# Replacements in an antibody Fv against an Azospirillum HPt domain

The target was an HPt domain-containing protein from Azospirillum, and the sequence used may represent just one domain of it. The binding site lay mostly on two helical stretches, together with a short loop following the first.

Target sequence: MSEPQADLLDEEQVSLLLEVLTAEDWDASVAGFTDNGRKTVDRLIAQASAGEPHDRTAHTLKGTALNLGAAALGRLAKELEHAPSADVVAQADHLCDLLERSLAALRTCKPIDV

Starting Fv: VH: EVQLVQSGAEVKKPGASVKVSCKASGYTFTKYFIHWVRQAPGQGLEWIGGINPKDGETIYRRKFQGRVTMTADTSTSTVYMELSSLRSEDTAVYYCARTDEMTLAYWGQGTLVTVSS VL: DVQVTQSPSSLSASVGDRVTITCRSSQSSLYHNIGYYVSWYLHKPGKAPQLLIYETSNRASGVPDRFSGSGSGTDFTLTISSLQPEDFATYYCMQIGPMTFTFGQGTKVEIK

Predicted complex (target, then binder):
């Protein structure tokens, strides 16, 4: 069921960010993504459930996830961008689980205090 | 302007079927689901199901599974809801509706279906 | 499946009264933030339902500012700050689940 944490994240992207961010800046970035990522996932599922276009919301999730190195989430968001609404709804549990596991993994990736 | 115009009132006997139409205009018909909601006398609003006009995919509330059939005709921008094996409890006003911002913002005028002996 | 419960089922009030109606959902782990998509409707006999509030707290176009919505988690409210004669109606909340819409059972607001 659960994927290993290494498969969730883009190690190169996370390493790059950890080299240039303070622990405070990293924590703020992860906190910001926690809030916006949850809202974006909920909106994506709601749009698909209501039979409304969801491609822009999926695109936003993809971009913000890849920016922070949440690679598995970004790949799923890319897959859902042009998928039928029924497919998005069918993957809603997986999407929510993947988001939370990705957030948990990002929280364990702390820069050394410098 | 989004508009949903429904067919007229129907009187049916128990055991019969009824088919209600909902003609949509003012938007790209295949882009949004059309949902059906009813209200029996003295009762609240009850969602029945919905249809994706693009491919005809339907989702029915479990209570109606097996008695309801929804279809769409893209050439006329019209959806249909057929309810079979009618009972007196099916007497209600039936509405079609389309979403906006995950709400049912656009409603048809309603179609009274009366089921009586 | 999301289950939605409104209270009260009915109330009697006078013009000018403050009215509060509540809506609770049976939370689904799939949709922790389903409260963002709570909407409220006014329904009068012989007319189609009218959208009042979407996304918990946003008034739909043309809805007077005496109507307000709030809430979070599984608990949501509709407030009418000063009831007007045209506000005597039945009010419904609605929530979205996976390819579903679930209405509360309704709250009838009657003249005292």
């Amino acid at each position: 069921m659960s994927e290993p944490q290494a498969d969730l994240l883009d190690e190169e992207q996370v390493s790059l960010l950890l080299e240039v961010l303070t622990a405070e800046d990293w924590d703020a970035s992860v906190a910001g993504f926690t809030d916006n990522g949850r809202k974006t996932v909920d909106r994506l599922i709601a749009q698909a459930s209501a039979g409304e276009p969801h491609d822009r919301t999926a695109h936003t999730l993809k971009g913000t996830a890849l920016n922070l190195g949440a690679a598995a989430l970004g790949r799923l968001a890319k897959e859902l961008e042009h998928a039928p609404s029924a497919d998005v709804v069918a993957q809603a549990d997986h999407l929510c689980d993947l988001l939370e596991r990705s957030l948990a993994a990002l929280r364990t990736c702390k820069p050394i205090d410098v | 302007e989004v508009q949903l115009v429904q067919s007229g009132a129907e009187v049916k006997k128990p055991g019969a079927s009824v088919k209600v139409s909902c003609k949509a205009s003012g938007y790209t018909f295949t882009k949004y689901f059309i949902h059906w909601v009813r209200q029996a006398p003295g009762q609240g609003l009850e969602w029945i199901g919905g249809i994706n006009p693009k491919d005809g995919e339907t989702i029915y509330r479990r209570k109606f599974q097996g008695r309801v059939t929804m279809t769409a005709d893209t050439s006329t921008s019209t959806v249909y809801m057929e309810l079979s094996s009618l009972r007196s409890e099916d007497t209600a006003v039936y509405y079609c509706a389309r979403t906006d911002e995950m709400t049912l913002a656009y409603w048809g005028q309603g179609t009274l279906v009366t089921v009586s002996s | 499946d999301v289950q939605v419960t409104q209270s009260p089922s009915s109330l009697s009030a006078s013009v000018g009264d403050r009215v509060t109606i509540t809506c609770r959902s049976s939370q689904s782990s799939l949709y922790h933030n389903i409260g963002y998509y709570v909407s409220w409707y006014l329904h009068k006999p012989g007319k189609a339902p009218q959208l009042l509030i979407y996304e918990t707290s946003n008034r739909a176009s043309g809805v007077p500012d005496r109507f307000s919505g709030s809430g979070s988690g599984t608990d949501f409210t509709l407030t009418i700050s000063s009831l007007q004669p045209e506000d005597f109606a039945t009010y419904y909340c609605m929530q979205i689940g996976p390819m579903t819409f679930t209405f509360g059972q309704g709250t009838k607001v009657e003249i005292k």

Antibody residues carry the prefix H: for the heavy chain or L: for the light chain, and target residues have no prefix. Numbering is sequential along each chain and follows no antibody scheme. All structures and binding effects described here were predicted by computation, not measured at the bench.

In the starting model, CDR-H3 hydrogen-bonded to E52 in the target's loop, while aromatic residues of CDR-H1 rested against G51, E52 and P53. H:E101 and L:E55 formed salt bridges with R43. CDR-L1 met D42, I45 and A46, and CDR-L3 covered S49, A50 and V89. Each mutant was built on and compared with the incumbent, the best design up to that point.

## Mutant 1: L:P98L

Leucine replaced L:P98, a CDR-L3 proline that only grazed S49 and V89. If this replacement were made, binding would probably be about the same, so the starting design remained the incumbent.

The leucine settled against V89. Elsewhere, H:E57 reached S85, and L:Y31 touched C96 and hydrogen-bonded to D93. These added contacts brought no evident benefit, perhaps because losing the proline's rigidity offset them.

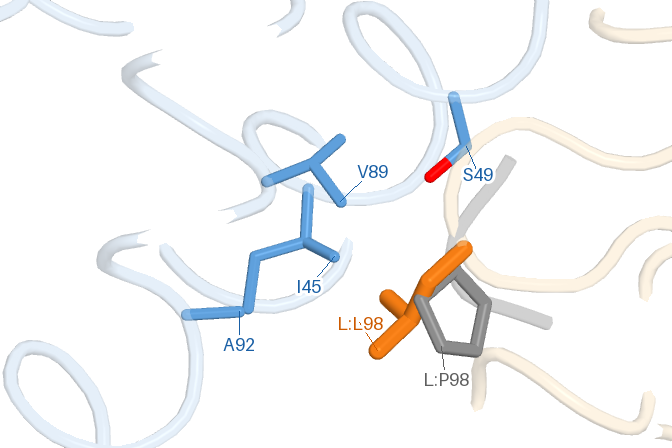
L:P98L is shown with the old side chain in gray, the new one in orange, and target residues I45, S49, V89 and A92 in blue. These views use one predicted model apiece and draw its polar contacts as dashes; the text follows the consensus of the predictions, so the two can differ.

## Mutant 2: L:Y37F

L:Y37 in CDR-L1 lay against A46, and a change to phenylalanine removed its hydroxyl group. This binder was expected to bind about as avidly as the incumbent and was not kept.

The ring still covered A46, suggesting that the contact depended on the aromatic surface and had little need of the hydroxyl.

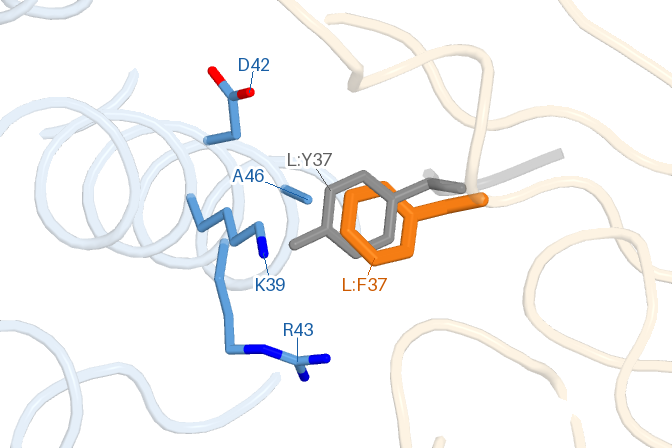
L:Y37F is shown with target residues K39, D42, R43 and A46.

## Mutant 3: H:M102W

Tryptophan replaced H:M102 in CDR-H3, whose side chain lay across A46, Q47 and A50 while its backbone hydrogen-bonded to E52. The variant was predicted to show weaker binding than the incumbent and was dropped.

The tryptophan preserved the backbone bond and the contacts with A46 and Q47, but traded A50 for R43. A flexible methionine probably followed this helical surface better than a large, rigid ring could.

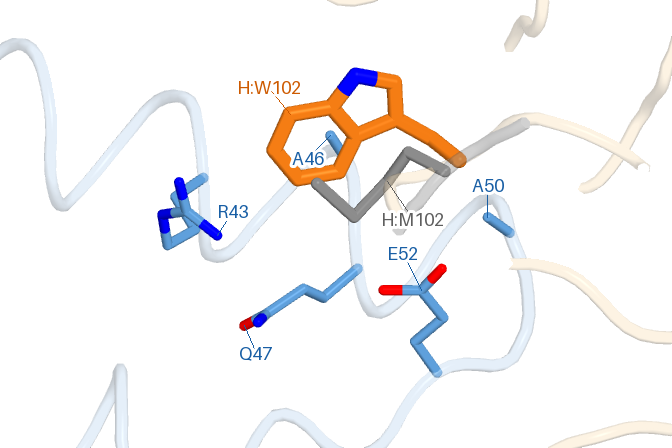
H:M102W is shown with target residues R43, A46, Q47, A50 and E52.

## Mutant 4: H:H35L + L:G97V

H:H35 in CDR-H1, in faint contact with A50, became leucine, and L:G97 in CDR-L3, just brushing S49, became valine. With this pair, modelled binding weakened, and the incumbent stood.

The leucine had no lasting contact with the target, and the valine still only brushed S49. The histidine's polar ring may have been missed, or the branched valine may have strained a loop suited to glycine. Neither replacement was tested alone.

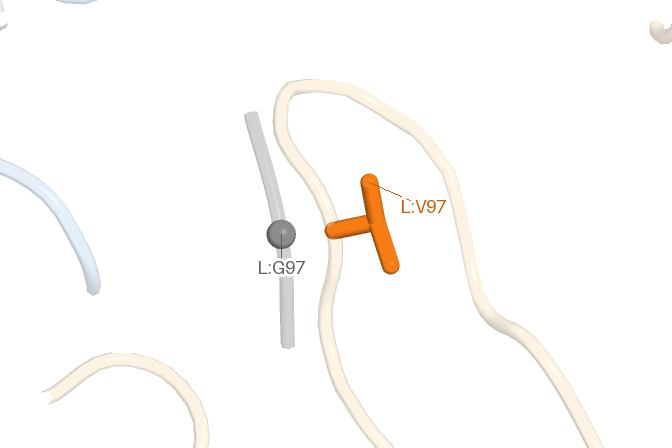
L:G97V is shown, with no target residue near enough to draw.

## Mutant 5: H:Y32S + H:D100Y

Serine replaced H:Y32, which rested on E52 and P53. Tyrosine replaced H:D100 in CDR-H3, which hydrogen-bonded to E52 through its backbone while holding a negative charge near that glutamate. If both replacements were made, binding would probably be little changed, and they were not adopted.

The serine only skimmed G51 and P53, while the new tyrosine kept the backbone bond without the charge. Lost packing and relieved repulsion may have cancelled, since a neutral pair need not consist of two neutral replacements.

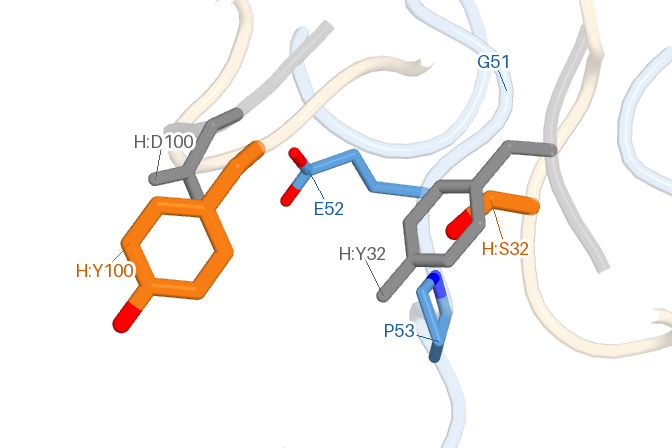
H:Y32S + H:D100Y is shown with target residues G51, E52 and P53.

## Mutant 6: L:Y31F + L:G97H

L:Y31 in CDR-L1, which leaned on I45, became phenylalanine, and L:G97, at the fringe of S49, became histidine. The resulting binder was expected to hold the target about as avidly as the incumbent, which stayed in place.

The phenylalanine touched D42 as well as I45, and the histidine remained marginal to S49. Glycine thus appeared dispensable at this position, so added bulk there was unlikely to be the whole explanation for mutant 4.

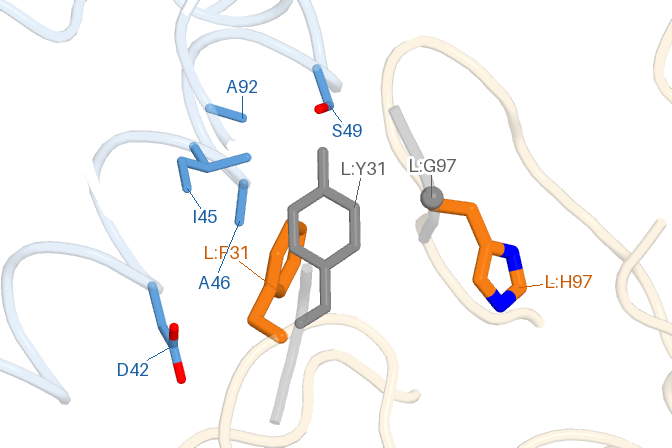
L:Y31F + L:G97H is shown with target residues D42, I45, A46, S49 and A92.

## Mutant 7: H:Y32D

Aspartate replaced H:Y32, the CDR-H1 ring lying over E52 and P53. This variant was predicted to bind more weakly than the incumbent and was set aside.

The packing disappeared, and the new carboxylate sat close to that of E52. Mutant 5 had also given up the ring, but had removed a nearby negative charge where this one added one. The comparison suggested that acidic side chains were unwelcome beside E52.

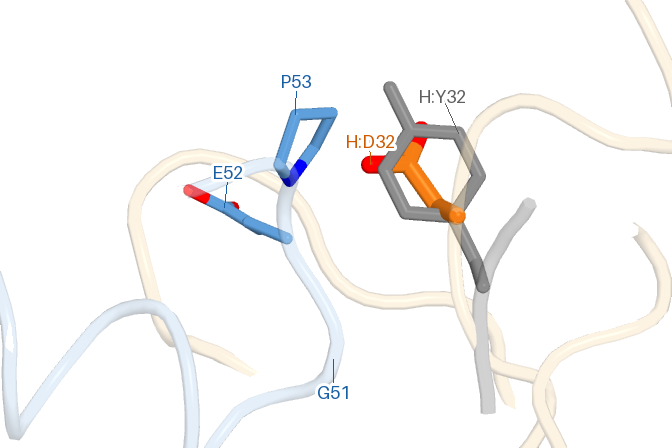
H:Y32D is shown with target residues G51, E52 and P53.

## Mutant 8: L:N33R + L:M99W

L:N33 in CDR-L1, a hydrogen-bond partner of D42, became arginine. L:M99 in CDR-L3, which lay against S49 and V89, became tryptophan. With these replacements, computed binding held steady, and neither was carried forward.

The arginine lay along D42 and formed a salt bridge with it. The tryptophan covered S85, A86 and V89 but left S49. Surface salt bridges often yield little once the cost of shedding water is paid, which may have applied here.

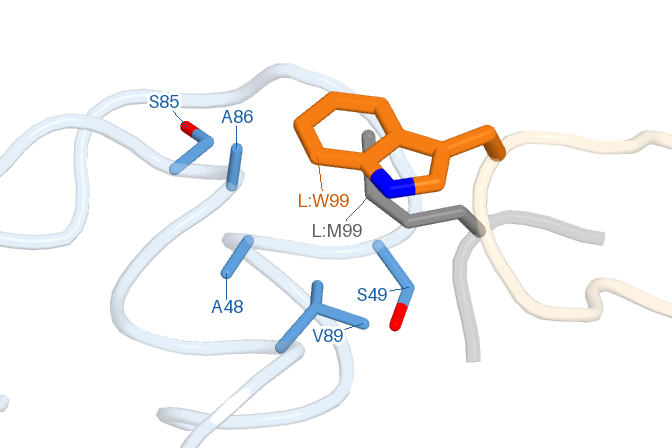
L:M99W is shown with target residues A48, S49, S85, A86 and V89.

## Mutant 9: L:L30I

Isoleucine replaced L:L30, a CDR-L1 residue that scarcely reached D93. If this replacement were made, binding would probably be unaffected, so the incumbent was retained.

The isoleucine made no persistent target contact, and neighboring L:Y31 slipped off I45. The position seemed too peripheral for such a conservative exchange to matter.

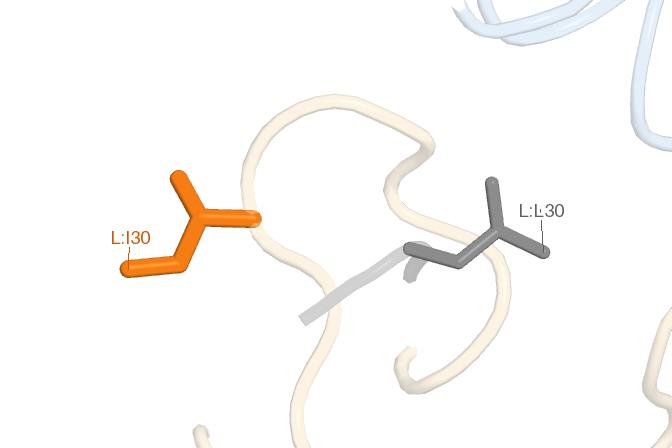
L:L30I is shown with the old binder overlaid on the new pose and no target residue close enough to draw.

## Mutant 10: L:L30E + L:N33Y

Glutamate replaced L:L30, on the outskirts of D93, and tyrosine replaced L:N33, which hydrogen-bonded to D42. This binder was expected to bind about as avidly as the incumbent and did not displace it.

The glutamate found no stable partner on the target, and L:Y31 again lost I45. The tyrosine lay against D42 and C96, and this packing may have compensated for the missing hydrogen bond.

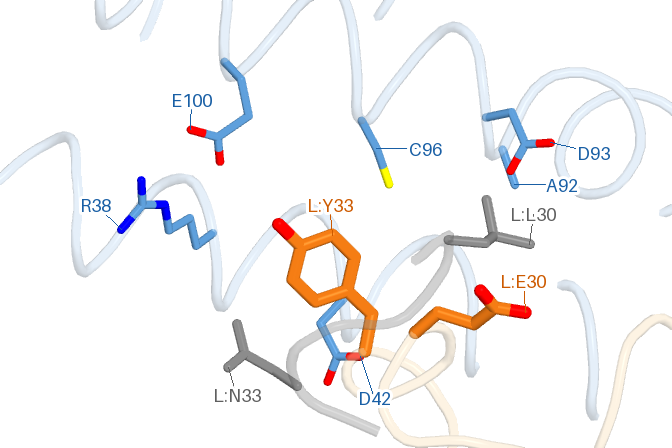
L:L30E + L:N33Y is shown with target residues R38, D42, A92, D93, C96 and E100.

## Mutant 11: H:K31S

Serine replaced H:K31, a CDR-H1 lysine in glancing contact with G51 and P53. The variant was predicted to show stronger binding than the incumbent and took its place, carrying H:K31S forward.

The serine only brushed G51, E52 and P53. Meanwhile, H:T99 lost its packing against E52, and H:D100 lost its backbone bond to that residue. The contacts did not explain the gain.

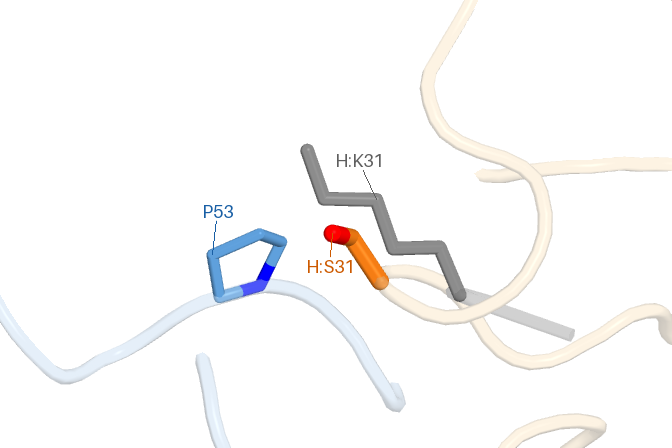
H:K31S is shown with target residue P53.

## Mutant 12: H:D100A + L:Y31K

Alanine replaced H:D100, whose charge still lay near E52. Lysine replaced L:Y31, which in the new incumbent rested on I45 and A92. With this pair, predicted binding improved, and both replacements joined H:K31S in the incumbent.

The alanine regained the backbone bond to E52, and H:T99 again pressed against that glutamate. The lysine stretched along D93, C96 and D97, forming a salt bridge with D97. L:H32 gained contact with I45 but lost hydrogen bonds to D42 and E100, and the salt bridge between L:E55 and R43 also disappeared.

Both replacements plausibly suited an acidic surface, one removing a repelling charge and the other adding an attracting one. Their contributions could not be separated.

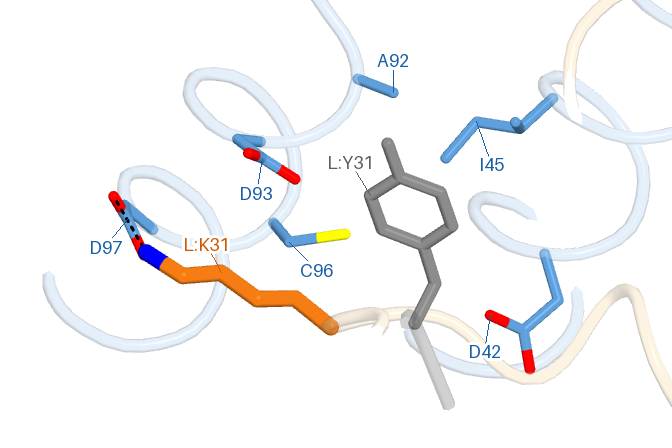
L:Y31K is shown with target residues D42, I45, A92, D93, C96 and D97.

## Mutant 13: H:S31A

Alanine replaced H:S31, which lightly touched G51, E52 and P53. If this replacement were made, binding would probably stay much as it was, so the serine was kept.

The alanine made the same faint contacts. The predicted benefit of H:K31S therefore seemed to come from removing the long, charged lysine more than from supplying a hydroxyl.

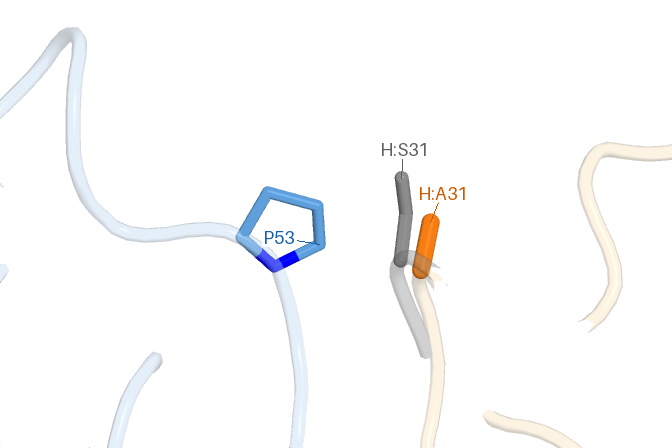
H:S31A is shown with target residue P53.

## Mutant 14: L:P98L + L:M99F

In CDR-L3, leucine replaced L:P98, which grazed S49 and V89, and phenylalanine replaced L:M99, which lay against S49, S85 and V89. This binder was expected to bind more avidly than the incumbent and succeeded it.

The leucine rested on V89. The phenylalanine covered S49, S85, A86 and V89, and its backbone hydrogen-bonded to S49. Elsewhere, L:I34 gained contact with D42.

The pair probably fitted the surface around V89 more closely. L:P98L alone had been neutral in the starting design, which pointed to the phenylalanine or the combination, although L:M99F was never isolated and the background had changed.

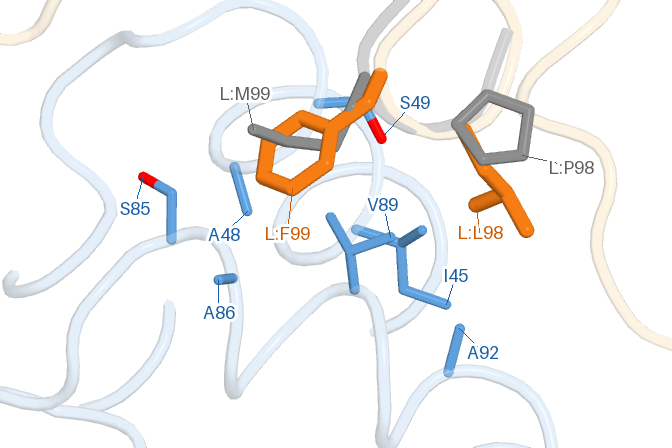
L:P98L + L:M99F is shown with target residues including S49, S85, A86 and V89.

## The resulting design

The best design overall was mutant 14, carrying H:K31S + H:D100A + L:Y31K + L:P98L + L:M99F. It was predicted to bind far better than the starting Fv, and its interface was modelled with confidence.

Final Fv: VH: EVQLVQSGAEVKKPGASVKVSCKASGYTFTSYFIHWVRQAPGQGLEWIGGINPKDGETIYRRKFQGRVTMTADTSTSTVYMELSSLRSEDTAVYYCARTAEMTLAYWGQGTLVTVSS VL: DVQVTQSPSSLSASVGDRVTITCRSSQSSLKHNIGYYVSWYLHKPGKAPQLLIYETSNRASGVPDRFSGSGSGTDFTLTISSLQPEDFATYYCMQIGLFTFTFGQGTKVEIK

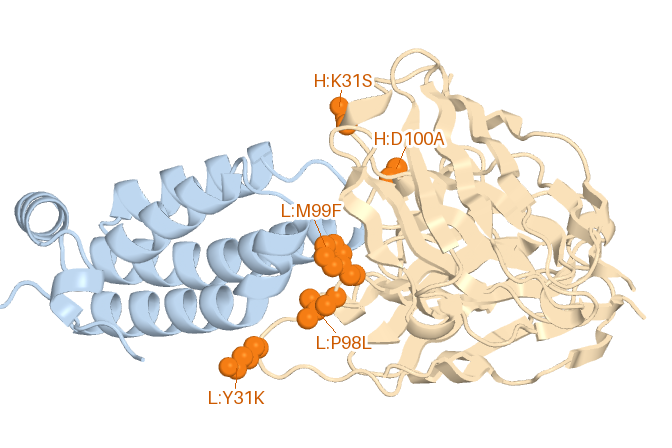
The whole final complex is shown with the target in pale blue, the binder in pale orange and the side chains that differ from the start as orange spheres.

## What this target wants from a binder

The predictions favored a CDR-H3 that held E52 through hydrogen bonds from H:T99 and the backbone of H:A100, H:E101 and H:M102, with H:E101 also pairing with R43. Aromatic H:Y32 and H:F33 covered the target's loop. Flexible H:M102 and the rings of L:Y37 and L:F101 covered the small side chains of A46 and A50.

Around that core, the predictions favored a small residue, serine or alanine, at H:31. They also favored an uncharged alanine at H:100 together with a lysine at L:31 facing D93 and D97, and hydrophobic leucine and phenylalanine together at L:98 and L:99 over V89.

They disfavored an acid at H:32 beside E52, a bulky tryptophan at H:102, and the combination H:H35L + L:G97V. The replacements tried at L:30, L:33 and L:37 came with no predicted gain, even where they added contacts.